The target was a bacterial transcriptional regulator of the HxlR family. Its binding site was largely helical, with adjoining loops, and combined a hydrophobic patch with charged and polar side chains.

Target sequence: MNKNNRSHCPIVFALDIFGDKWSLLVLRDLIFKDKRFFKEFLESEERIATNILSDRLEQLEFAGLISKRSDETNRKRYIYSPTRKSLDLIPVILEIIKWSAKYDPKTETPADFLEQAALPGKKFEKQIRKKFQL

The starting design was an 89-residue minibinder: SVLDELRRFLNVLNKVKQEGMREVFLNLAKESLDELLEAGHDADELLRIIERAIANARDDERRAKFIAARRYFFRARRRYRRHRGRRGQ

Co-folded model of the target and the binder:
Amino acid sequence: MNKNNRSHCPIVFALDIFGDKWSLLVLRDLIFKDKRFFKEFLESEERIATNILSDRLEQLEFAGLISKRSDETNRKRYIYSPTRKSLDLIPVILEIIKWSAKYDPKTETPADFLEQAALPGKKFEKQIRKKFQL
Amino acid sequence: SVLDELRRFLNVLNKVKQEGMREVFLNLAKESLDELLEAGHDADELLRIIERAIANARDDERRAKFIAARRYFFRARRRYRRHRGRRGQ
């Protein structure tokens, strides 16, 4: 990916990759919600538009956060997978969830999951990585 | 405590909607069972916890995962009994 960064600030680097309204939701769905196919990502509660999803998947692939392969059982679609680079974001996503749950009285994350996300994240993160064999 | 973690992992497994996350929490529960058995925790108490999860399973898929946890428990218990040279809880 050829980046035209506004600066070399690490926050700017992150914002330029996943600072839009959709990229972290796609990663959430891919990593935590078992979504693998384009149509599944469209079924998100947030109702991402087809053209936006297509653009976000392409951008995430160019950034090296996801990969895709043809589905051998259905050649009309791709199977999307996380990469090591996006799995490295698991702790970041968990901290965003924890922070948001602290300040949003209407949070939809079940209390049990929030409690597990606050556990020493290495055990949880390790098991998620094993699921993807990375 | 590790015992509290075991209870939580089984409870989250029963509630979480995503199949892949249910597998993650099953594996976390298995790790907790190993730690508790290695530490010499009351095996009958651990079995009762697993049996309660089986009885309270929301559907057949979750029940099968809890049964898999019970199968794992029995294998782990035999392993630690042989290594410790002590048995009978």

The binder's first helix lay against target Asp112, Glu115, Gln116 and Leu119. Its second ran from target Phe32 and Asp34 across Phe124 and Ile128 to Lys123 and Gln127. Each step mutated the incumbent, meaning the best binder design so far. All structures and effects on binding were computed rather than measured.

## Step 1: Glu19→Thr and Leu28→Lys

With Glu19→Thr and Leu28→Lys, binding was expected to decrease sharply relative to the starting design. The backbone of Glu19 had hydrogen-bonded to target Asp34, while Leu28 had rested against target Lys123 and Gln127. The variant could not be placed reliably. A positive charge beside Lys123 may have been unfavorable, although neither mutation was tested alone.

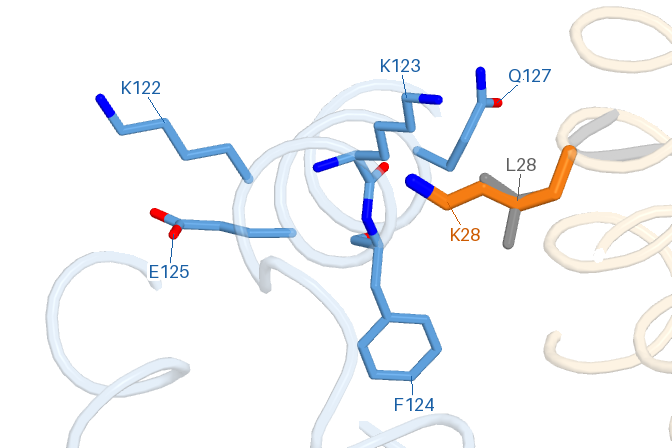
Leu28→Lys is overlaid on the earlier pose, with the old side chain gray, the new one orange, and target residues including Lys123, Phe124 and Gln127 blue. Dashes in these pictures mark polar contacts in a single prediction; some don't hold up in repeat predictions, and the text doesn't count them.

## Step 2: Phe9→Tyr and Asn27→Tyr

Engineered into the incumbent, Phe9→Tyr and Asn27→Tyr greatly loosened predicted binding. Phe9 had contacted target Gln116 and Leu119, and Asn27 had hydrogen-bonded to target Gln127. No dependable complex emerged, perhaps because of the added hydroxyl at position 9 or the much larger side chain at 27.

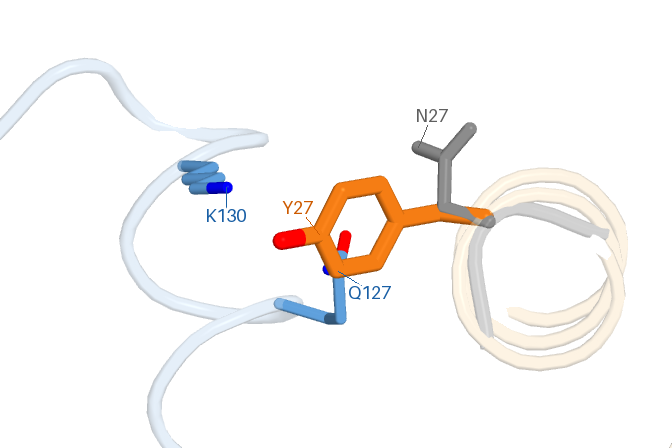
Asn27→Tyr is overlaid on the earlier pose beside target Gln127 and Lys130.

## Step 3: Phe25→Asn

Modelled binding strength for Phe25→Asn seemed far lower than for the incumbent. The ring had lain against target Gln116 and Phe124, and without it the binder's placement became uncertain. A short amide probably could not cover the same surface.

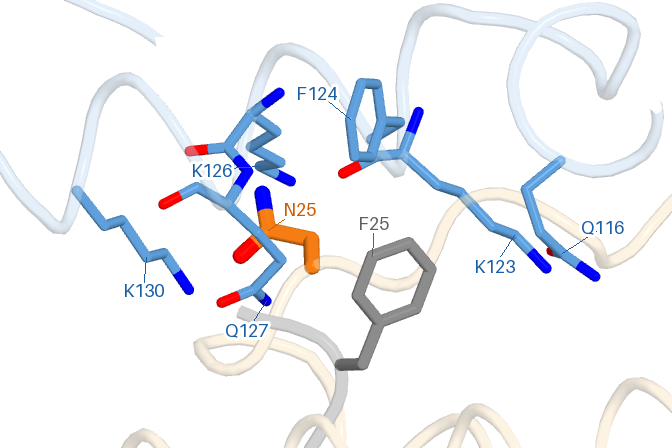
Phe25→Asn is superimposed on the earlier pose near target Gln116 and Phe124.

## Step 4: Gln18→Glu

For Gln18→Glu, the prediction was improved binding, and the variant became the incumbent. This residue, in the loop between the binder's first two helices, touched target Lys33 both before and after. Glutamate kept nearly the same shape while adding a negative charge that plausibly complemented the lysine, although no salt bridge was seen.

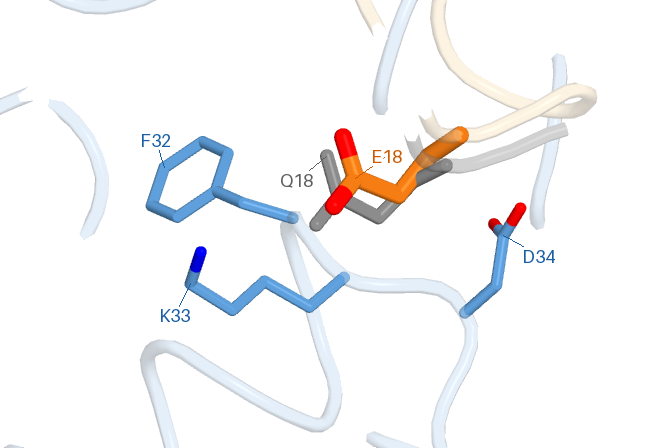
Gln18→Glu is shown with target Phe32, Lys33 and Asp34.

## Step 5: Val24→Tyr and Leu28→Asp

Once Val24→Tyr and Leu28→Asp were introduced, binding was expected to fall far below the incumbent's. Val24 had sat against target Phe124 and Ile128, and Leu28 against target Lys123, Phe124 and Gln127. The variant had no well-defined binding mode. Either a bulky ring or a carboxylate could have disrupted the nonpolar packing around Phe124.

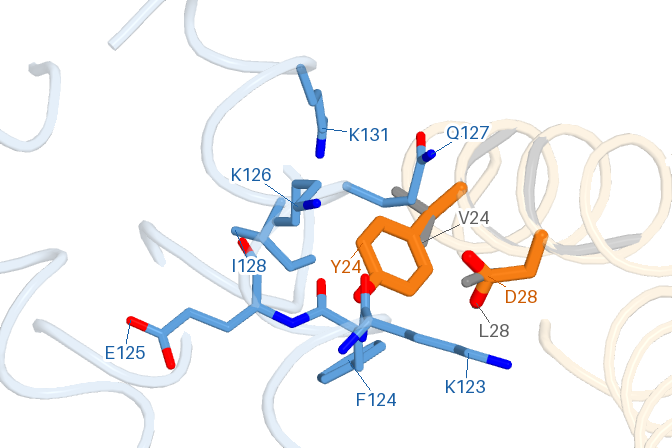
Val24→Tyr and Leu28→Asp are overlaid on the earlier pose near target Lys123, Phe124, Gln127 and Ile128.

## Step 6: Val24→Trp and Phe25→Ile

Built into the incumbent, Val24→Trp and Phe25→Ile severely weakened computed binding. The original pair had shared target Phe124, with Phe25 also reaching target Gln116 and Leu119. New contacts could not be assigned with confidence. Tryptophan may have been too large, and branched isoleucine a poor substitute for a flat ring.

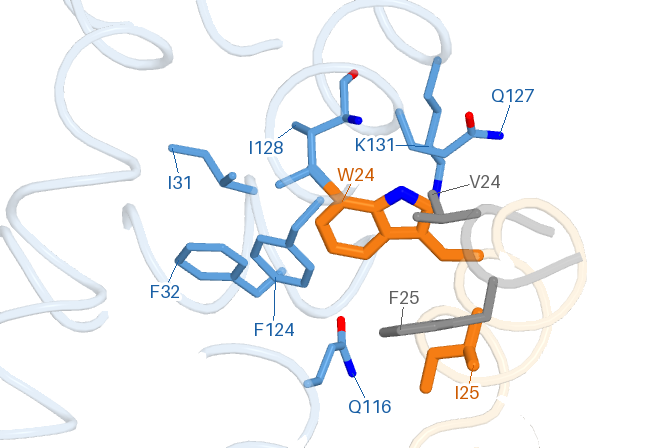
Val24→Trp and Phe25→Ile appear with target Phe32, Gln116, Phe124 and Ile128.

## Step 7: Val16→Leu and Phe25→Tyr

Predicted affinity with Val16→Leu and Phe25→Tyr was much lower than the incumbent's, and the geometry was unresolved. Val16, in the binder's loop, had bonded to target Asp112 through its backbone, as leucine could in principle also do. The longer side chain might have disturbed the loop, or the tyrosine hydroxyl might have fitted poorly among target Gln116, Leu119 and Phe124.

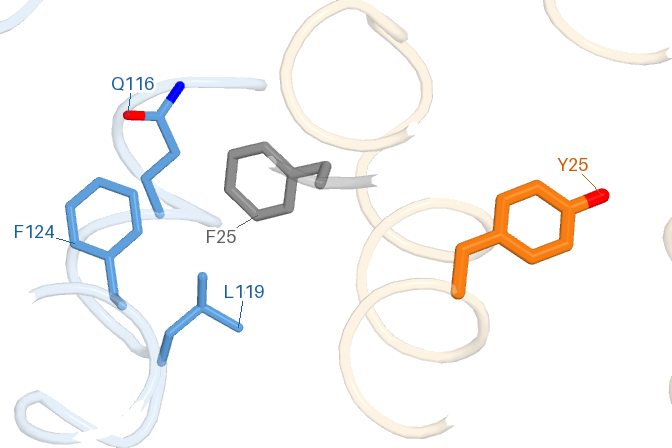
Phe25→Tyr is laid over the earlier pose beside target Gln116, Leu119 and Phe124.

## Step 8: Asn11→Val and Asn27→Leu

For Asn11→Val with Asn27→Leu, the prediction was greatly weakened binding. In the incumbent, these asparagines had hydrogen-bonded to target Glu115 and Gln127, respectively. The variant gave no trustworthy arrangement. Its hydrocarbon side chains could not form such bonds and may have sat poorly against polar neighbors.

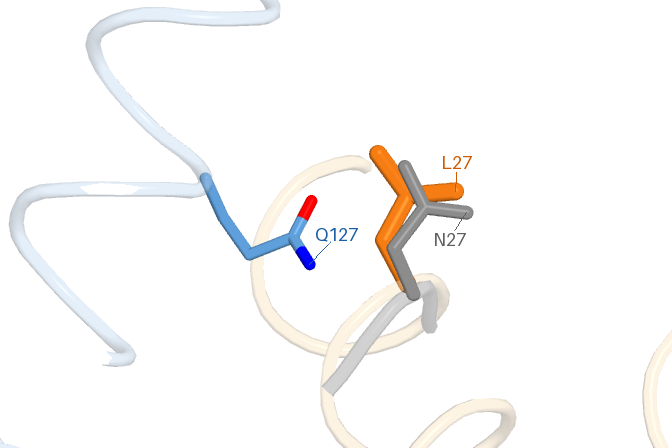
Asn27→Leu is shown beside target Gln127.

## Step 9: Met21→Ser and Phe25→Leu

With Met21→Ser and Phe25→Leu, binding was expected to drop steeply. Met21 had nestled against target Phe32, Phe124 and Ile128, one helical turn from the binder's Phe25. Both replacements were smaller, so lost packing around target Phe124 was a reasonable explanation, though the complex was too uncertain to show it.

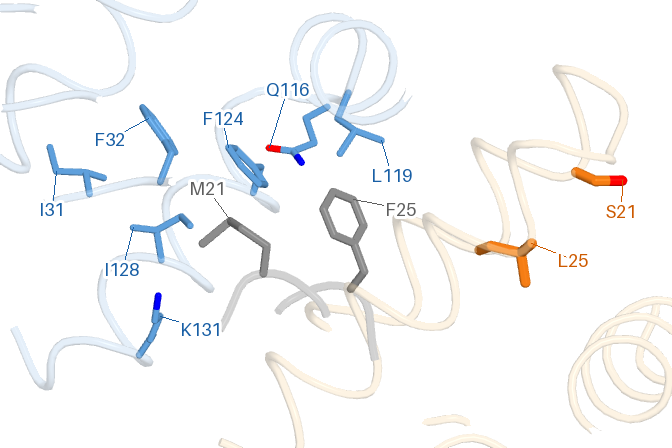
Met21→Ser and Phe25→Leu are overlaid on the earlier pose near target Phe32, Gln116, Phe124 and Ile128.

## Step 10: Arg8→Val and Leu28→Met

Engineered into the incumbent, Arg8→Val and Leu28→Met tightened predicted binding, and both were kept. Arg8, initially paired with target Glu115, by now had no stable partner, whereas Val8 contacted target Gln116. Met28 retained leucine's contacts with target Lys123, Phe124 and Gln127. Binder Phe9 also gained packing against target Lys123, and binder Glu31 against target Lys123 and Lys126. Flexible methionine may have let the helices settle more closely, but its contribution could not be separated from valine's.

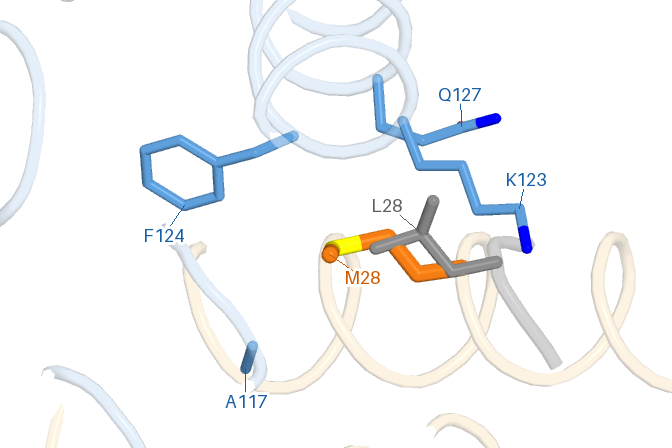
Leu28→Met appears with target Ala117, Lys123, Phe124 and Gln127.

## Step 11: Met28→Val and Glu31→His

Modelled binding with Met28→Val and Glu31→His seemed far weaker than for the incumbent. Binder Glu31 had formed a salt bridge with target Lys126 and a hydrogen bond with target Gln127. Histidine removed the negative charge, and valine offered less reach toward target Phe124 than methionine. Either might explain why no reliable complex was found.

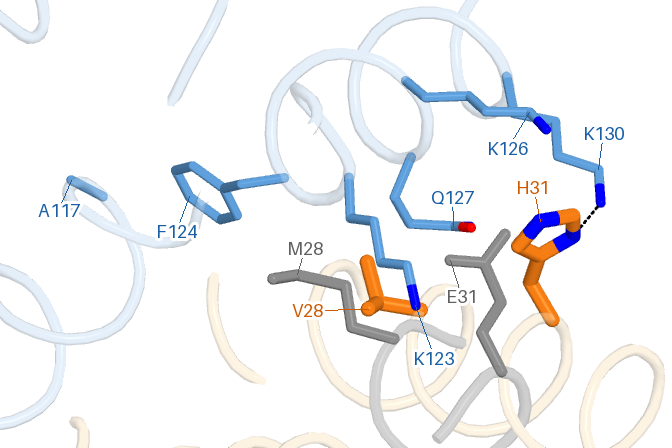
Met28→Val and Glu31→His are shown with target Lys123, Phe124, Lys126 and Gln127.

## Step 12: Met28→Phe and Glu35→Asp

For Met28→Phe with Glu35→Asp, the computed result was a large loss of binding, with the binder's position left unclear. Both original residues had met target Lys123, Met28 by packing and Glu35 through a salt bridge. A rigid ring may have crowded this region, while the shorter aspartate may have fallen short of the lysine.

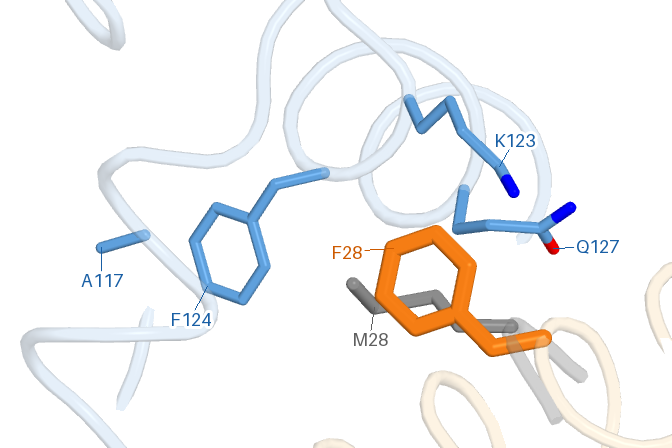
Met28→Phe is drawn among target Ala117, Lys123, Phe124 and Gln127.

## Step 13: Val24→Ile and Glu35→Phe

Once Val24→Ile and Glu35→Phe were made, binding was expected to decrease. Ile24 kept valine's contacts with target Phe124 and Ile128 and added target Gln127, to which binder Asn27 regained a hydrogen bond. Phe35, however, found no lasting partner in place of the salt bridge to target Lys123, and binder Phe9 and Glu31 lost their packing against the target lysines. These losses apparently outweighed the gains.

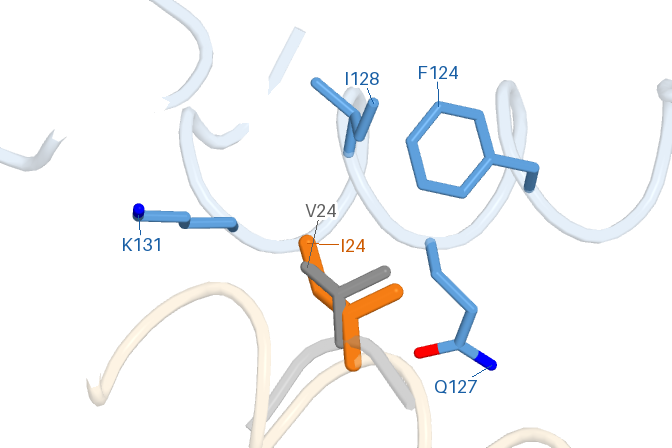
Val24→Ile appears with target Phe124, Gln127, Ile128 and Lys131.

## Step 14: Asn27→Tyr

Introduced alone, Asn27→Tyr greatly loosened predicted binding. Asn27 had leaned on target Gln127, and the tyrosine variant could not be positioned convincingly, suggesting that a large ring was poorly accommodated there. This mutation might therefore have sufficed for the loss in step 2, leaving the effect of Phe9→Tyr unknown.

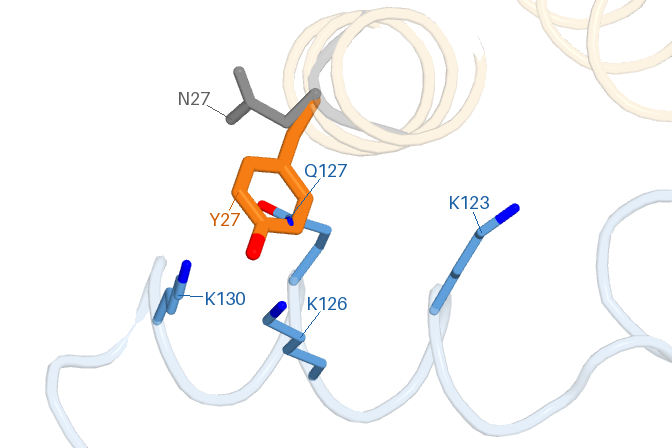
Asn27→Tyr is superimposed on the earlier pose near target Lys123, Lys126, Gln127 and Lys130.

## Step 15: Glu19→Pro and Asn27→Gly

Computed binding strength with Glu19→Pro and Asn27→Gly was higher than the incumbent's, and both were carried forward. Pro19 only grazed target Asp34, where Glu19 had made a backbone hydrogen bond, and Gly27 scarcely reached target Gln127. Elsewhere, binder Lys15 gained packing against target Asp112, and binder Val24 against target Gln127. The mutated residues' own contacts did not explain the gain. Proline may have suited the start of the second helix, or glycine may have allowed a closer approach.

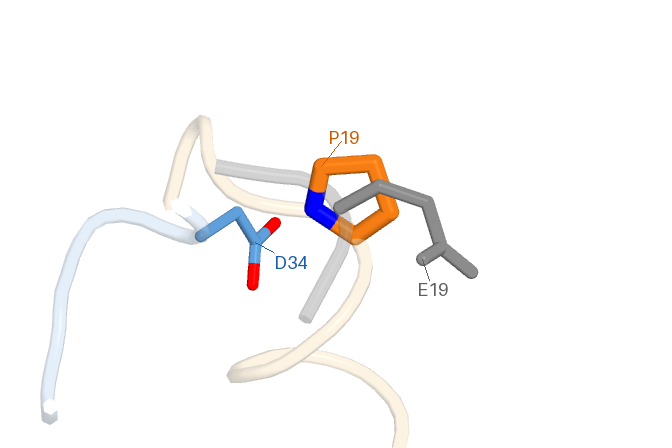
Glu19→Pro is shown beside target Asp34.

## Step 16: Val2→Trp and Met21→Ile

For Val2→Trp with Met21→Ile, the prediction was much weaker binding and no settled complex. Val2, early in the first helix, had merely brushed target Lys123, whereas Met21 had rested on target Phe32. Isoleucine preserved hydrophobicity but perhaps lacked the necessary shape, although the bulky tryptophan could also have been responsible.

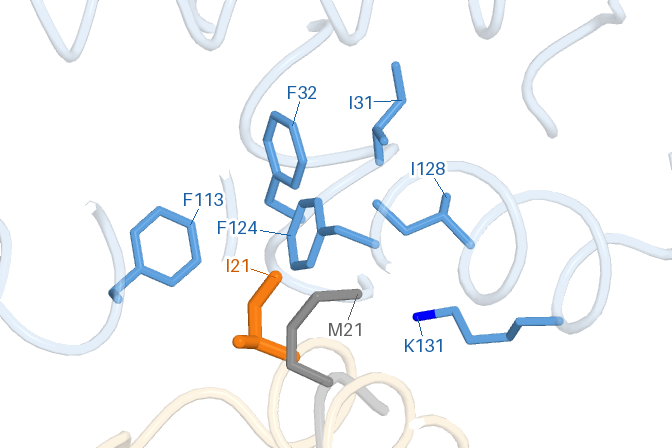
Met21→Ile appears with target Ile31, Phe32, Phe113, Phe124 and Ile128.

## Step 17: Asn11→Arg and Phe25→His

With Asn11→Arg and Phe25→His, binding was expected to increase, and this variant became the incumbent. Asn11 no longer had a consistent partner, but Arg11 lay against target Asp112 and formed salt bridges with it and target Glu115. His25 gave up phenylalanine's contact with target Phe124, yet stayed against target Gln116 and added a hydrogen bond to it. The long cation plausibly suited the acidic patch, while histidine combined a flat ring with polarity. Neither effect was isolated.

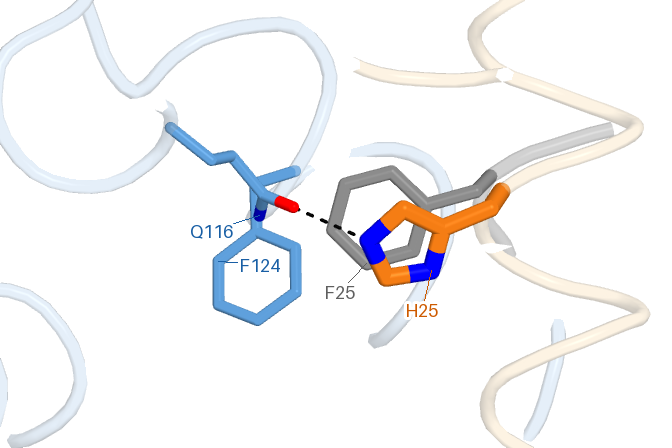
Phe25→His is shown with target Gln116 and Phe124.

## Step 18: Val8→Tyr and His25→Gln

Placed in the incumbent, Val8→Tyr and His25→Gln sharply loosened modelled binding. Val8 had contacted target Glu115, Gln116 and Leu119. Tyr8 still touched Gln116 and hydrogen-bonded to Glu115 and the backbone of target Asp112, while Gln25 kept histidine's hydrogen bond to Gln116 without its packing. Binder Glu5 and Phe9 lost their packing against target Leu119 and Gln116, respectively, and binder Arg11 lost its salt bridge to Asp112. The new hydrogen bonds seemingly came at the expense of the surrounding fit.

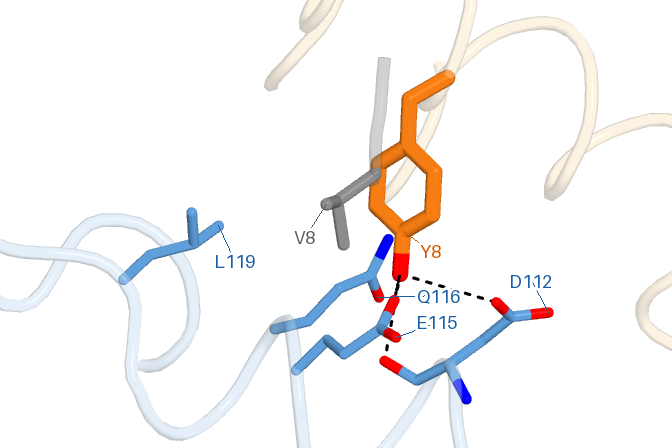
Val8→Tyr is drawn among target Asp112, Glu115, Gln116 and Leu119.

## Step 19: Glu5→Leu and Met21→Glu

Predicted affinity with Glu5→Leu and Met21→Glu was far below the incumbent's, and the new contacts were indeterminate. Glu5 had touched target Leu119 and formed a salt bridge with target Lys123, a bond leucine could not make. Glu21 put a charge where methionine had met target Phe32 and Phe124. Either change could have been costly.

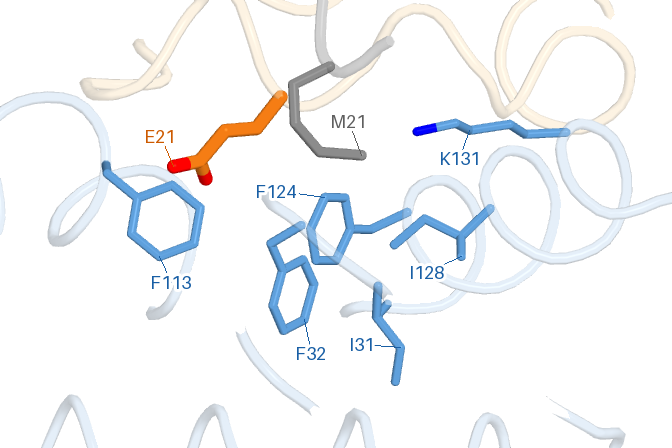
Met21→Glu is overlaid on the earlier pose near target Phe32, Phe113, Phe124 and Ile128.

## The resulting design

The best design was the incumbent from step 17, whose predicted binding far exceeded that of the start. It carried Arg8→Val, Asn11→Arg, Gln18→Glu, Glu19→Pro, Phe25→His, Asn27→Gly and Leu28→Met.

Final sequence: SVLDELRVFLRVLNKVKEPGMREVHLGMAKESLDELLEAGHDADELLRIIERAIANARDDERRAKFIAARRYFFRARRRYRRHRGRRGQ

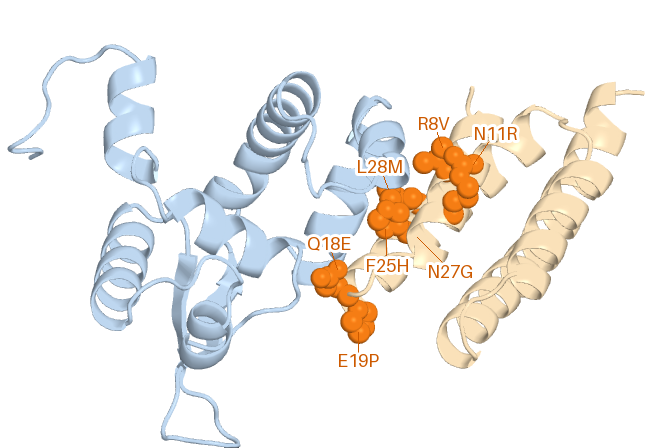
The whole final complex is shown with the target pale blue, the binder pale orange, and side chains that differ from the start as orange spheres.

The predictions favored a hydrophobic center on the binder's second helix, with flexible Met21 and Met28 and compact Val24 covering target Phe32, Phe124 and Ile128. On the first helix, Val8 and Phe9 covered target Gln116 and Leu119. Binder position 25 did best with an unsubstituted flat ring, phenylalanine or histidine, and position 27 with a small residue. Proline was accommodated at 19, beside the Gly20 backbone that bonded to target Asp34.

Around this center, the favored designs matched the target's charges. Binder Arg11 and Lys15 faced the acidic patch of target Asp112 and Glu115, binder Glu5, Glu31 and Glu35 met target Lys123 and Lys126, and binder Glu18 lay beside target Lys33.

The clearest substitutions to avoid were asparagine at binder position 25 and tyrosine at 27, each predicted to be very damaging alone. Paired mutations argued more tentatively against charges at 21 or 28, shorter side chains at 21, large aromatics at 8, 24 or 28, and replacing the glutamates that reached the target's lysines.